The target was an archaeal Fido domain-containing protein: MPFWHPSIQDILTAHEVVKENSRVRTEGLKGSREKGLERIQEVLEDARSEDDVYGSAAIYLQKLIEKHPFNDGNKRTAVMITDRFLQENNESFSPHKIQNTDELHYAIKWELPSMSIEETAQWIKTGETPNENTT

The starting binder was a nanobody, numbered here sequentially along its chain: EVQLAESGGGLVEPGGSLRLSCAASGRTSSIIATGWGRQAPGKQRELVATIYRSGSLYYVDSVKGRFTISRDNAKNTVYLQMNSLKPEDTAVYYCNAISLVHPVIFLMSWGQGTQVTVSS

Co-folded model of the target and the binder:
């Protein structure tokens, strides 16, 4: 097997962790259960088609947020799934390590929304964003 | 950080029982979920059972009714009681913990694993 990838159940379980530890009042999958699962399946298919671990990680991170399969907690779920995907494949978010969580949170909140999949993959790998050299 | 120490693995006949233990130490107050994963030969590691801080439980379908996860908060220890063991339960069993280290960041920690072998 080339890379470990989460199952649909792994993603649902990650969302349960997020729900248990946030004040999420609207629970579960957005829209019908079938539609929510279809959105997750689309992300899984896209990520599995990548042959680069950071490309797959970028897809999990961006596409789980973009496809919005849950009513709430999509960003936290995406971060948790991406982190687990990297760990199961013997990688991590950039050389800064997960322990530098203030920088990671800032990038996810303020930088990630304007980044392409390729830029996101580079950021996961190196910690560098496209805006570091614009000034 | 969180350190995890597993014990209780071994060789057992089909139909037998084992009890796994996982003691957590370090920054245990950040732990929001503890549980077990397993990796069978030639397969990817899968989550088997989880106990959340709330007391909610998760089991993978293949172990429901046979495995029971429980917790002793005074000892920071989580147990997996494995009954009616089958050859397909043969795997390295890993304790895991999920810690909330930032509002949007969950850190998963894994132990070193303990071998469970179910064989005649």
């Amino acid at each position: 097997m080339p890379f470990w990838h989460p199952s649909i159940q792994d993603i649902l379980t990650a969302h349960e962790v997020v729900k248990e530890n946030s004040r999420v009042r609207t629970e579960g999958l957005k829209g019908s259960r079938e539609k929510g699962l279809e959105r997750i399946q689309e992300v899984l298919e896209d990520a599995r088609s990548e042959d680069d671990v950071y490309g797959s990680a970028a897809i999990y991170l961006q596409k789980l947020i973009e496809k919005h399969p849950f009513n709430d907690g999509n960003k936290r779920t995406a971060v948790m799934i991406t982190d687990r995907f990297l760990q199961e494949n013997n990688e991590s978010f950039s050389p800064h390590k997960i322990q530098n969580t203030d920088e990671l949170h800032y990038a996810i909140k303020w930088e990630l929304p304007s980044m392409s999949i390729e830029e996101t993959a580079q950021w996961i790998k190196t910690g560098e964003t496209p805006n570091e050299n614009t000034t | 950080e969180v350190q995890l120490a597993e014990s209780g693995g071994g060789l057992v006949e089909p139909g037998g029982s084992l009890r796994l233990s996982c003691a957590a130490s370090g920054r245990t107050s950040s732990i929001i979920a503890t549980g077990w994963g397993r990796q069978a030969p030639g397969k990817q590691r899968e989550l088997v059972a989880t106990i959340y801080r709330s007391g909610s439980l998760y089991y993978v379908d293949s172990v429901k009714g046979r495995f029971t996860i429980s917790r002793d908060n005074a000892k920071n220890t989580v147990y997996l009681q494995m009954n009616s063991l089958k050859p397909e339960d043969t795997a390295v069993y890993y304790c895991n913990a999920i810690s909330l280290v930032h509002p949007v960041i969950f850190l998963m920690s894994w132990g070193q694993g303990t071998q469970v072998t179910v064989s005649s």

All structures and effects on binding were computed rather than measured, and reflect how favorably a predicted interface was judged.

## Mutant 1: H102D/L107W

H102D/L107W was predicted to diminish binding and was discarded. In the binder's CDR3, His102 had touched target Thr101 and His105 and hydrogen-bonded to target Asp102, whereas aspartate kept only the Thr101 contact. Binder Leu107 had only grazed the target, while tryptophan reached target Val79, Asp83, Phe93 and Leu104. This broader contact apparently could not offset the losses, which included binder Pro103's backbone hydrogen bond to target Arg76.

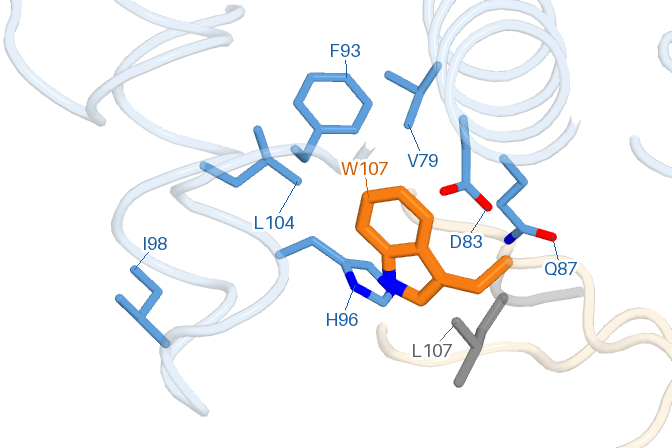
L107W is shown near target Val79, Asp83, Phe93 and Leu104, with the old side chain gray, the new one orange and target residues blue. Throughout, dashed lines are the polar contacts of just the one model drawn; the text counts only contacts that most of the models share.

## Mutant 2: I105F

I105F ranked about the same as the parent sequence, the best design so far, and was not kept. Ile105 in CDR3 lay against target Thr101 and Leu104, and phenylalanine added Val79 and His105. Binder Pro103 again lost its hydrogen bond, perhaps cancelling any benefit of the larger side chain.

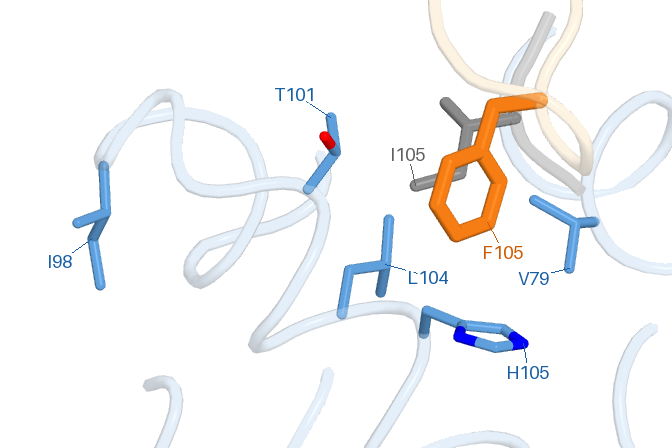
I105F is shown with target Val79, Thr101, Leu104 and His105.

## Mutant 3: V101M/F106L

The predicted effect of V101M/F106L was negative, so the parent sequence stayed. Within CDR3, methionine made fuller contact with target Thr101 than valine had. Binder Phe106, however, had covered a hydrophobic patch of target Val17, Val18 and Met80, and leucine no longer reached Val17. Poorer coverage was a plausible cause, although neither change was tested alone.

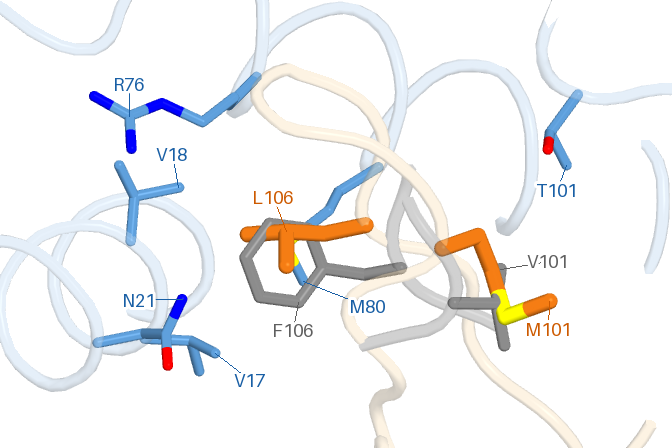
V101M/F106L is shown with target Val17, Val18, Met80 and Thr101.

## Mutant 4: Y58F

Y58F left predicted binding essentially unchanged and was set aside. Either ring at this CDR2 position rested against target Gln9, suggesting that the tyrosine hydroxyl contributed little in this setting.

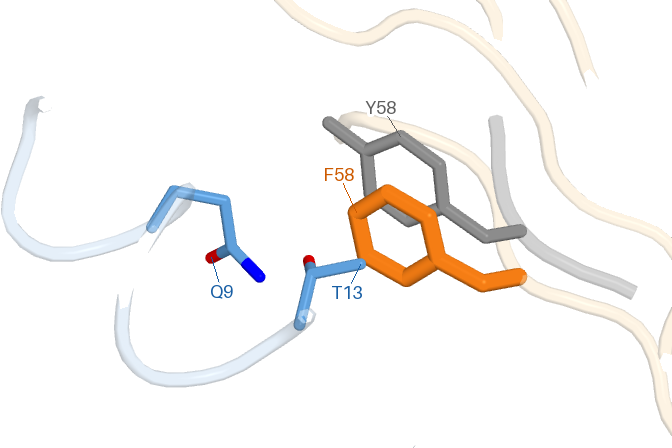
Y58F is shown beside target Gln9 and Thr13.

## Mutant 5: V104I/F106Y

V104I/F106Y was expected to enhance affinity and became the parent sequence. In CDR3, Ile104 kept valine's contacts with target Arg76 and His105 and added Lys75. Binder Tyr106 still covered the hydrophobic patch and also reached target Arg76. Either modest enlargement could have helped. Binder Pro103 lost its hydrogen bond here, as in every earlier mutant, so that loss alone did not explain the outcomes.

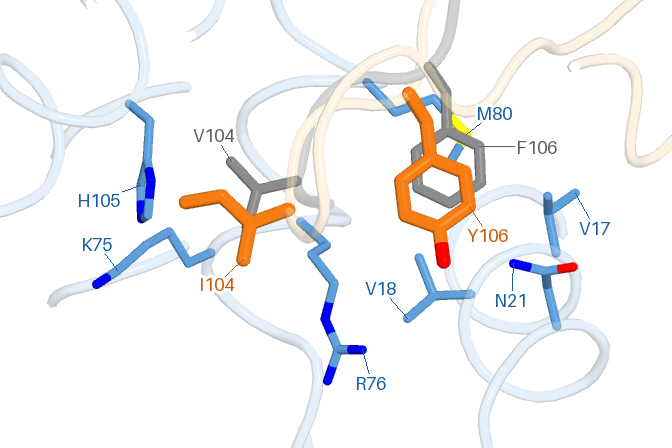
V104I/F106Y is shown with target Val17, Val18, Lys75, Arg76, Met80 and His105.

## Mutant 6: Y52F/L107F

Y52F/L107F had a neutral predicted effect and was not adopted. Phe52 in CDR2 met target Glu16, Val17 and Glu20 just as tyrosine had. In CDR3, Phe107 exchanged leucine's contact with target Ile98 for one with target Asp83, whose charge a nonpolar ring could not complement.

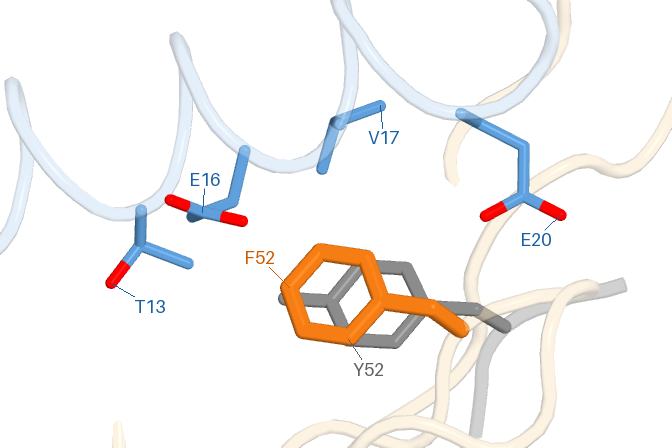
Y52F is shown against target Glu16, Val17 and Glu20.

## Mutant 7: Y106R

Y106R ranked worse and was rejected. Arginine retained target Val18 and Met80 but lost tyrosine's contact with Val17, and it brought a positive charge close to target Arg76. Repulsion and poorer hydrophobic coverage probably both counted against it. Binder Ser56 also lost a hydrogen bond to target Glu20.

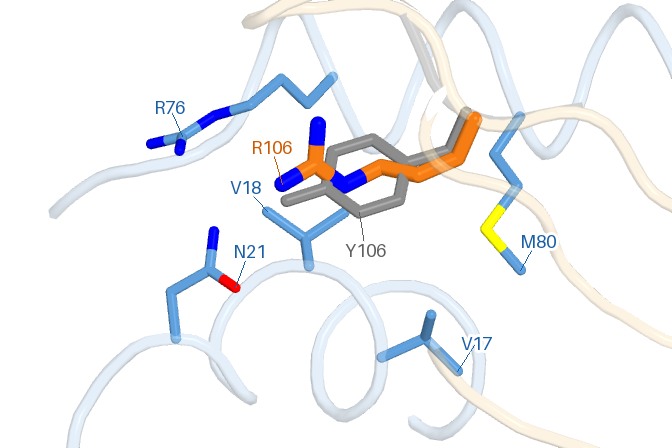
Y106R is shown with target Val17, Val18, Arg76 and Met80.

## Mutant 8: V101N/Y106W

V101N/Y106W was expected to reduce affinity and was dropped. Asparagine gave up valine's contact with target Thr101, while tryptophan kept target Val17 and Met80 but lost Val18 and Arg76. Hydrogen bonds from binder Arg45 to target Trp4 and from binder His102 to target Asp102 also disappeared, suggesting a disturbance well beyond the changed residues.

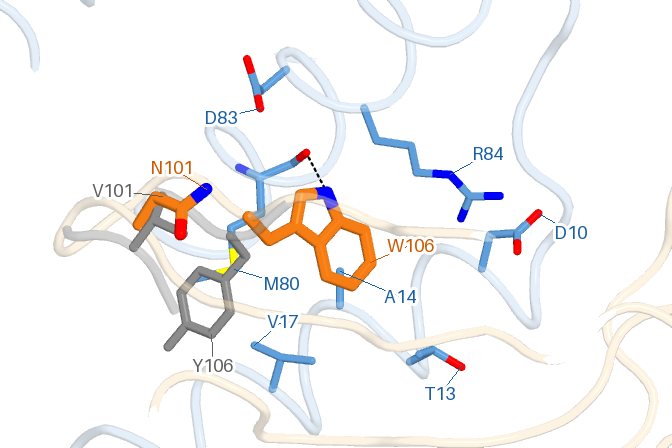
V101N/Y106W is shown near target Thr13, Val17 and Met80, with the old binder superimposed on the new pose.

## Mutant 9: I32V

I32V was predicted to boost binding and was carried forward. Ile32 in CDR1 had touched target Val17 and Asn21, whereas valine, shorter by one carbon, touched only Asn21. The contacts did not explain the gain, though the smaller side chain may have eased crowding.

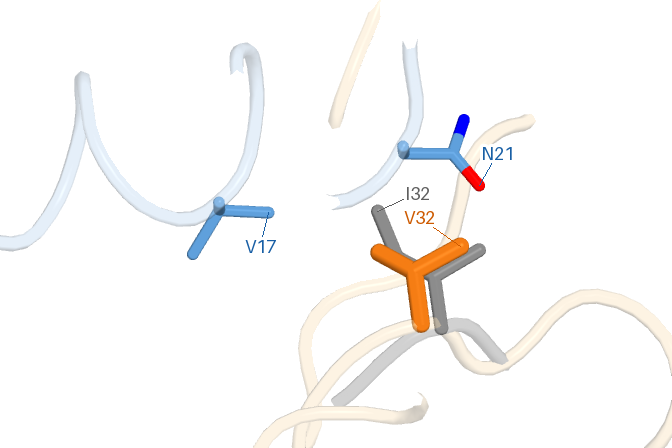
I32V is shown beside target Val17 and Asn21.

## Mutant 10: Y52E/Y106N

For Y52E/Y106N the predicted effect was negative, and the parent sequence was retained. Binder Glu52 lost contact with target Glu16 and placed its negative charge near target Glu20. Binder Asn106 touched only target Met80, giving up Val17, Val18, Arg76 and a hydrogen bond that tyrosine had by then formed with Asn21. Repulsion, lost coverage or both could have been responsible.

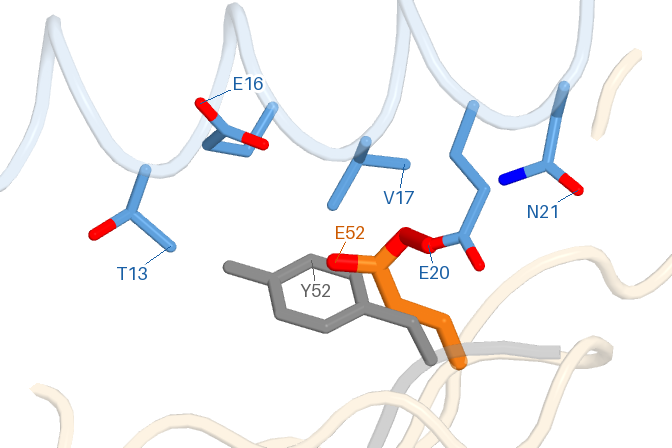
Y52E is shown with target Glu16, Val17, Glu20 and Asn21.

## Mutant 11: Y52L/L107R

Y52L/L107R ranked better and became the parent sequence. Binder Leu52 preserved tyrosine's contacts with target Glu16, Val17 and Glu20. Binder Arg107 still touched target Ile98 and turned leucine's simple contact with target Asp83 into a salt bridge.

That charge pair was an attractive explanation, but it was not isolated, and CDR2 also altered its contacts. Binder Thr50 reached target Thr13, binder Tyr58 left target Gln9 and hydrogen-bonded to Glu16, and target Glu20 traded its bond with binder Ser56 for one with the Ser54 backbone.

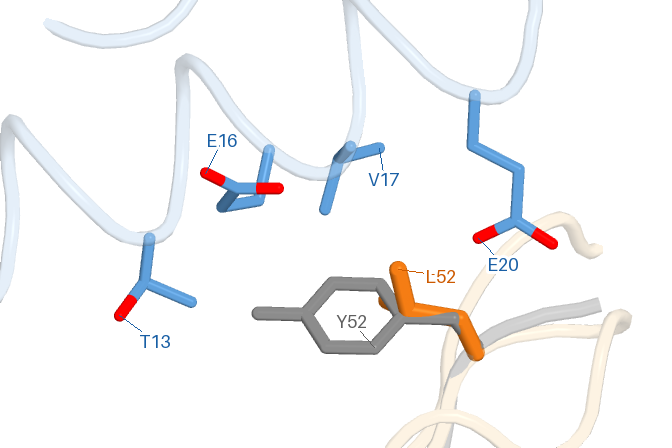
Y52L is shown with target Thr13, Glu16, Val17 and Glu20.

## Mutant 12: S54R

With S54R, expected affinity stayed about level, and the change was not kept. Ser54 in CDR2 had hydrogen-bonded to target Glu20 through both backbone and side chain. Arginine kept the backbone bond and leaned against Glu20, but formed no salt bridge despite the opposite charges.

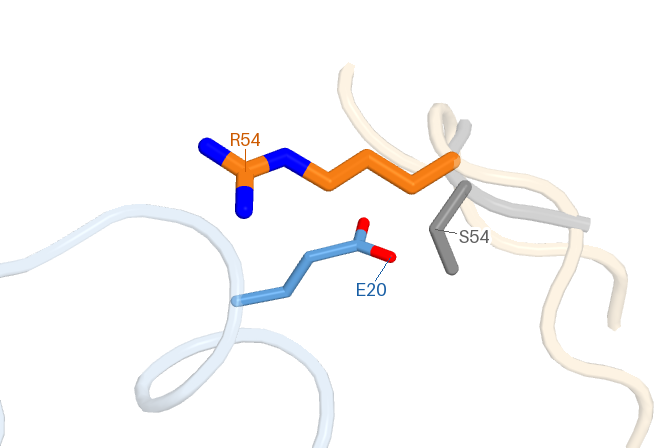
S54R is shown beside target Glu20.

## Mutant 13: Y106L/M108D

Y106L/M108D was predicted to diminish binding sharply and was rejected. Binder Leu106 again fell short of target Val17. Nearby in CDR3, Met108 had lain against target Arg84 and made a backbone hydrogen bond to Gln87, whereas aspartate made only a salt bridge with Arg84. In the binder's framework, Leu47 lost target Arg84 and Trp110 lost its hydrogen bond to target Gln87. The new charge pair seemed a poor exchange for these contacts.

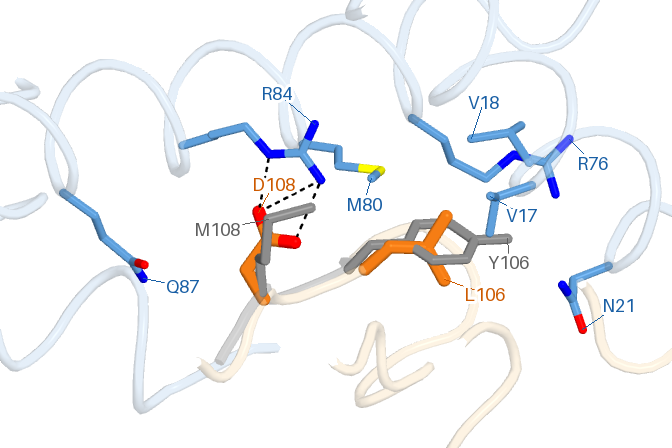
Y106L/M108D is shown with target Val17, Val18, Met80, Arg84 and Gln87.

## Mutant 14: L52I/R53T

L52I/R53T ranked level with the parent sequence, which was retained. Isoleucine matched leucine's contacts with target Glu16, Val17 and Glu20. The adjacent CDR2 residue, Arg53, had only brushed Glu20, so little was apparently lost when threonine made no lasting contact.

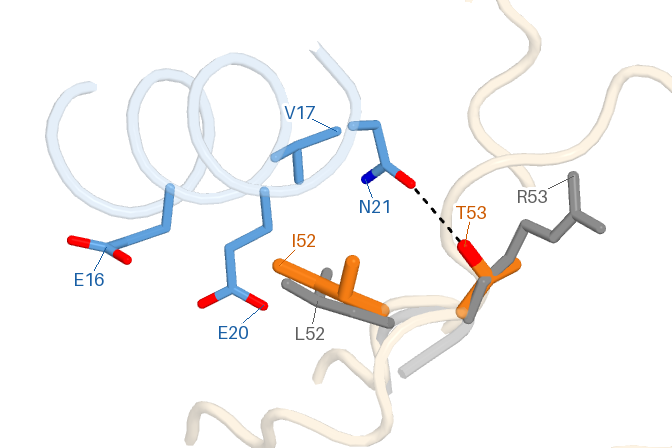
L52I/R53T is shown with target Glu16, Val17, Glu20 and Asn21.

## Mutant 15: Y106N/R107K

Y106N/R107K was expected to reduce affinity and was discarded. Binder Asn106 kept target Met80 but lost Val17 and Val18. Lysine preserved arginine's salt bridge with target Asp83 but no longer touched target Ile98. Because the charge pair survived, lost nonpolar contact at either position was the likelier cause.

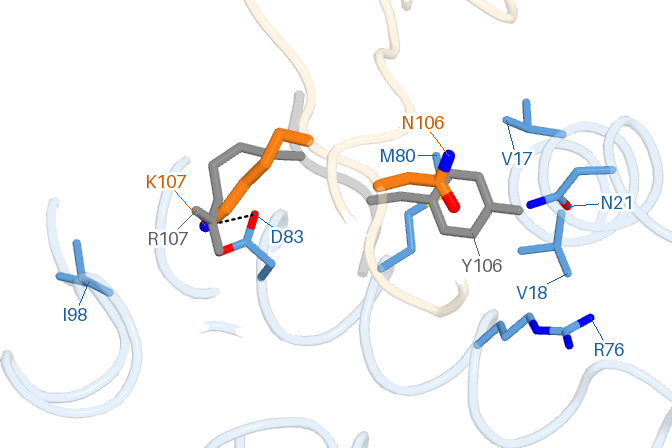
Y106N/R107K is shown with target Val17, Val18, Met80, Asp83 and Ile98.

## Mutant 16: I98L/Y106W

The predicted effect of I98L/Y106W was strongly negative, and neither change was kept. In CDR3, Leu98 retained target Val17 and added Met80, while Trp106 exchanged target Val17 for Asn21. Binder Ser54 lost its backbone bond to target Glu20, and binder His102 lost some contact with target Asp102. These shifts hardly explained so large a drop, though the bulky indole may have fitted poorly.

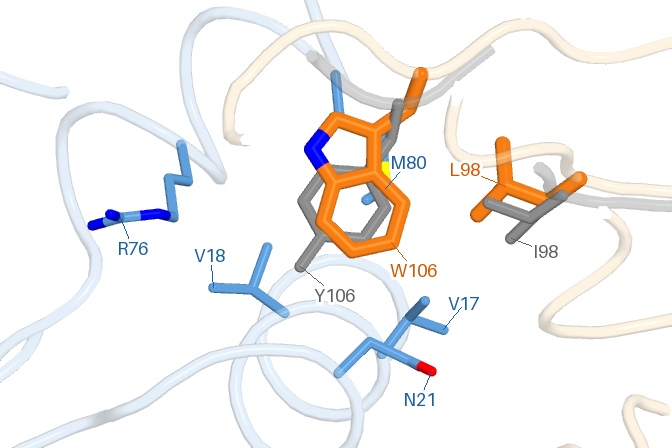
I98L/Y106W is shown with target Val17, Val18, Asn21 and Met80.

## Mutant 17: Y58L

Y58L made no appreciable difference to predicted binding and was not adopted. Leucine lost tyrosine's hydrogen bond to target Glu16 but still touched that residue. It also reached target Thr13, as did binder Leu47, which may have compensated.

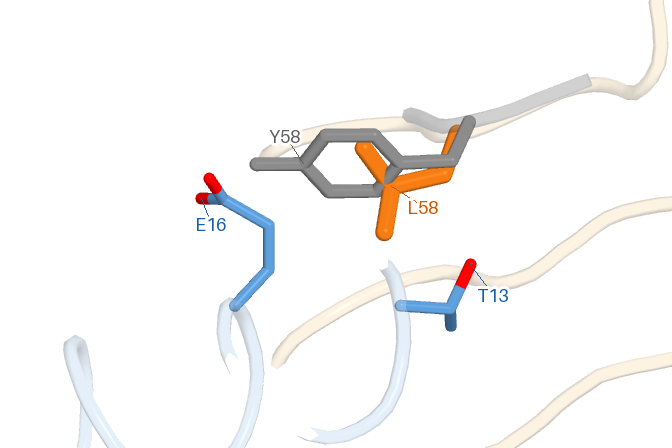
Y58L is shown beside target Thr13 and Glu16.

## The final design

The best design was mutant 11, which carried I32V/Y52L/V104I/F106Y/L107R, ranked far better than the starting nanobody and had a confidently predicted interface.

Its sequence was: EVQLAESGGGLVEPGGSLRLSCAASGRTSSIVATGWGRQAPGKQRELVATILRSGSLYYVDSVKGRFTISRDNAKNTVYLQMNSLKPEDTAVYYCNAISLVHPIIYRMSWGQGTQVTVSS

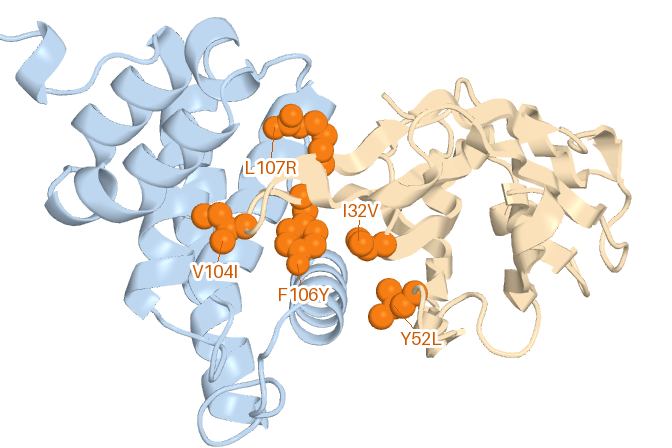
The final complex is shown with the target pale blue, the binder pale orange and side chains that differ from the start as orange spheres.

## What the predictions favored

CDR3 carried much of the modelled interface. At binder position 106, the predictions favored a single aromatic ring, tyrosine in the best design, spanning target Val17, Val18 and Met80. Around it they favored His102 hydrogen-bonded to target Asp102, hydrophobic side chains at 104 and 105, Arg107 paired with target Asp83, and Met108 against target Arg84.

Elsewhere in the binder, valine was preferred to isoleucine at 32. Position 52 accepted aromatic or branched hydrophobic side chains, Ser54 bonded to target Glu20 but was replaceable by arginine, and 58 tolerated phenylalanine or leucine. Framework residues Gln44, Arg45, Leu47 and Trp110 added contacts around target Trp4, Arg84, Gln87 and Glu88, but were never varied.

The clearest change to avoid was arginine at binder 106, beside target Arg76. Leucine, asparagine or tryptophan there, and acidic residues at binder 52, 102 or 108, also appeared only in mutants that ranked worse, though always with a second change. Overall, the predictions favored keeping the hydrophobic patch covered and adding charge only where it met an opposite charge without sacrificing existing contacts.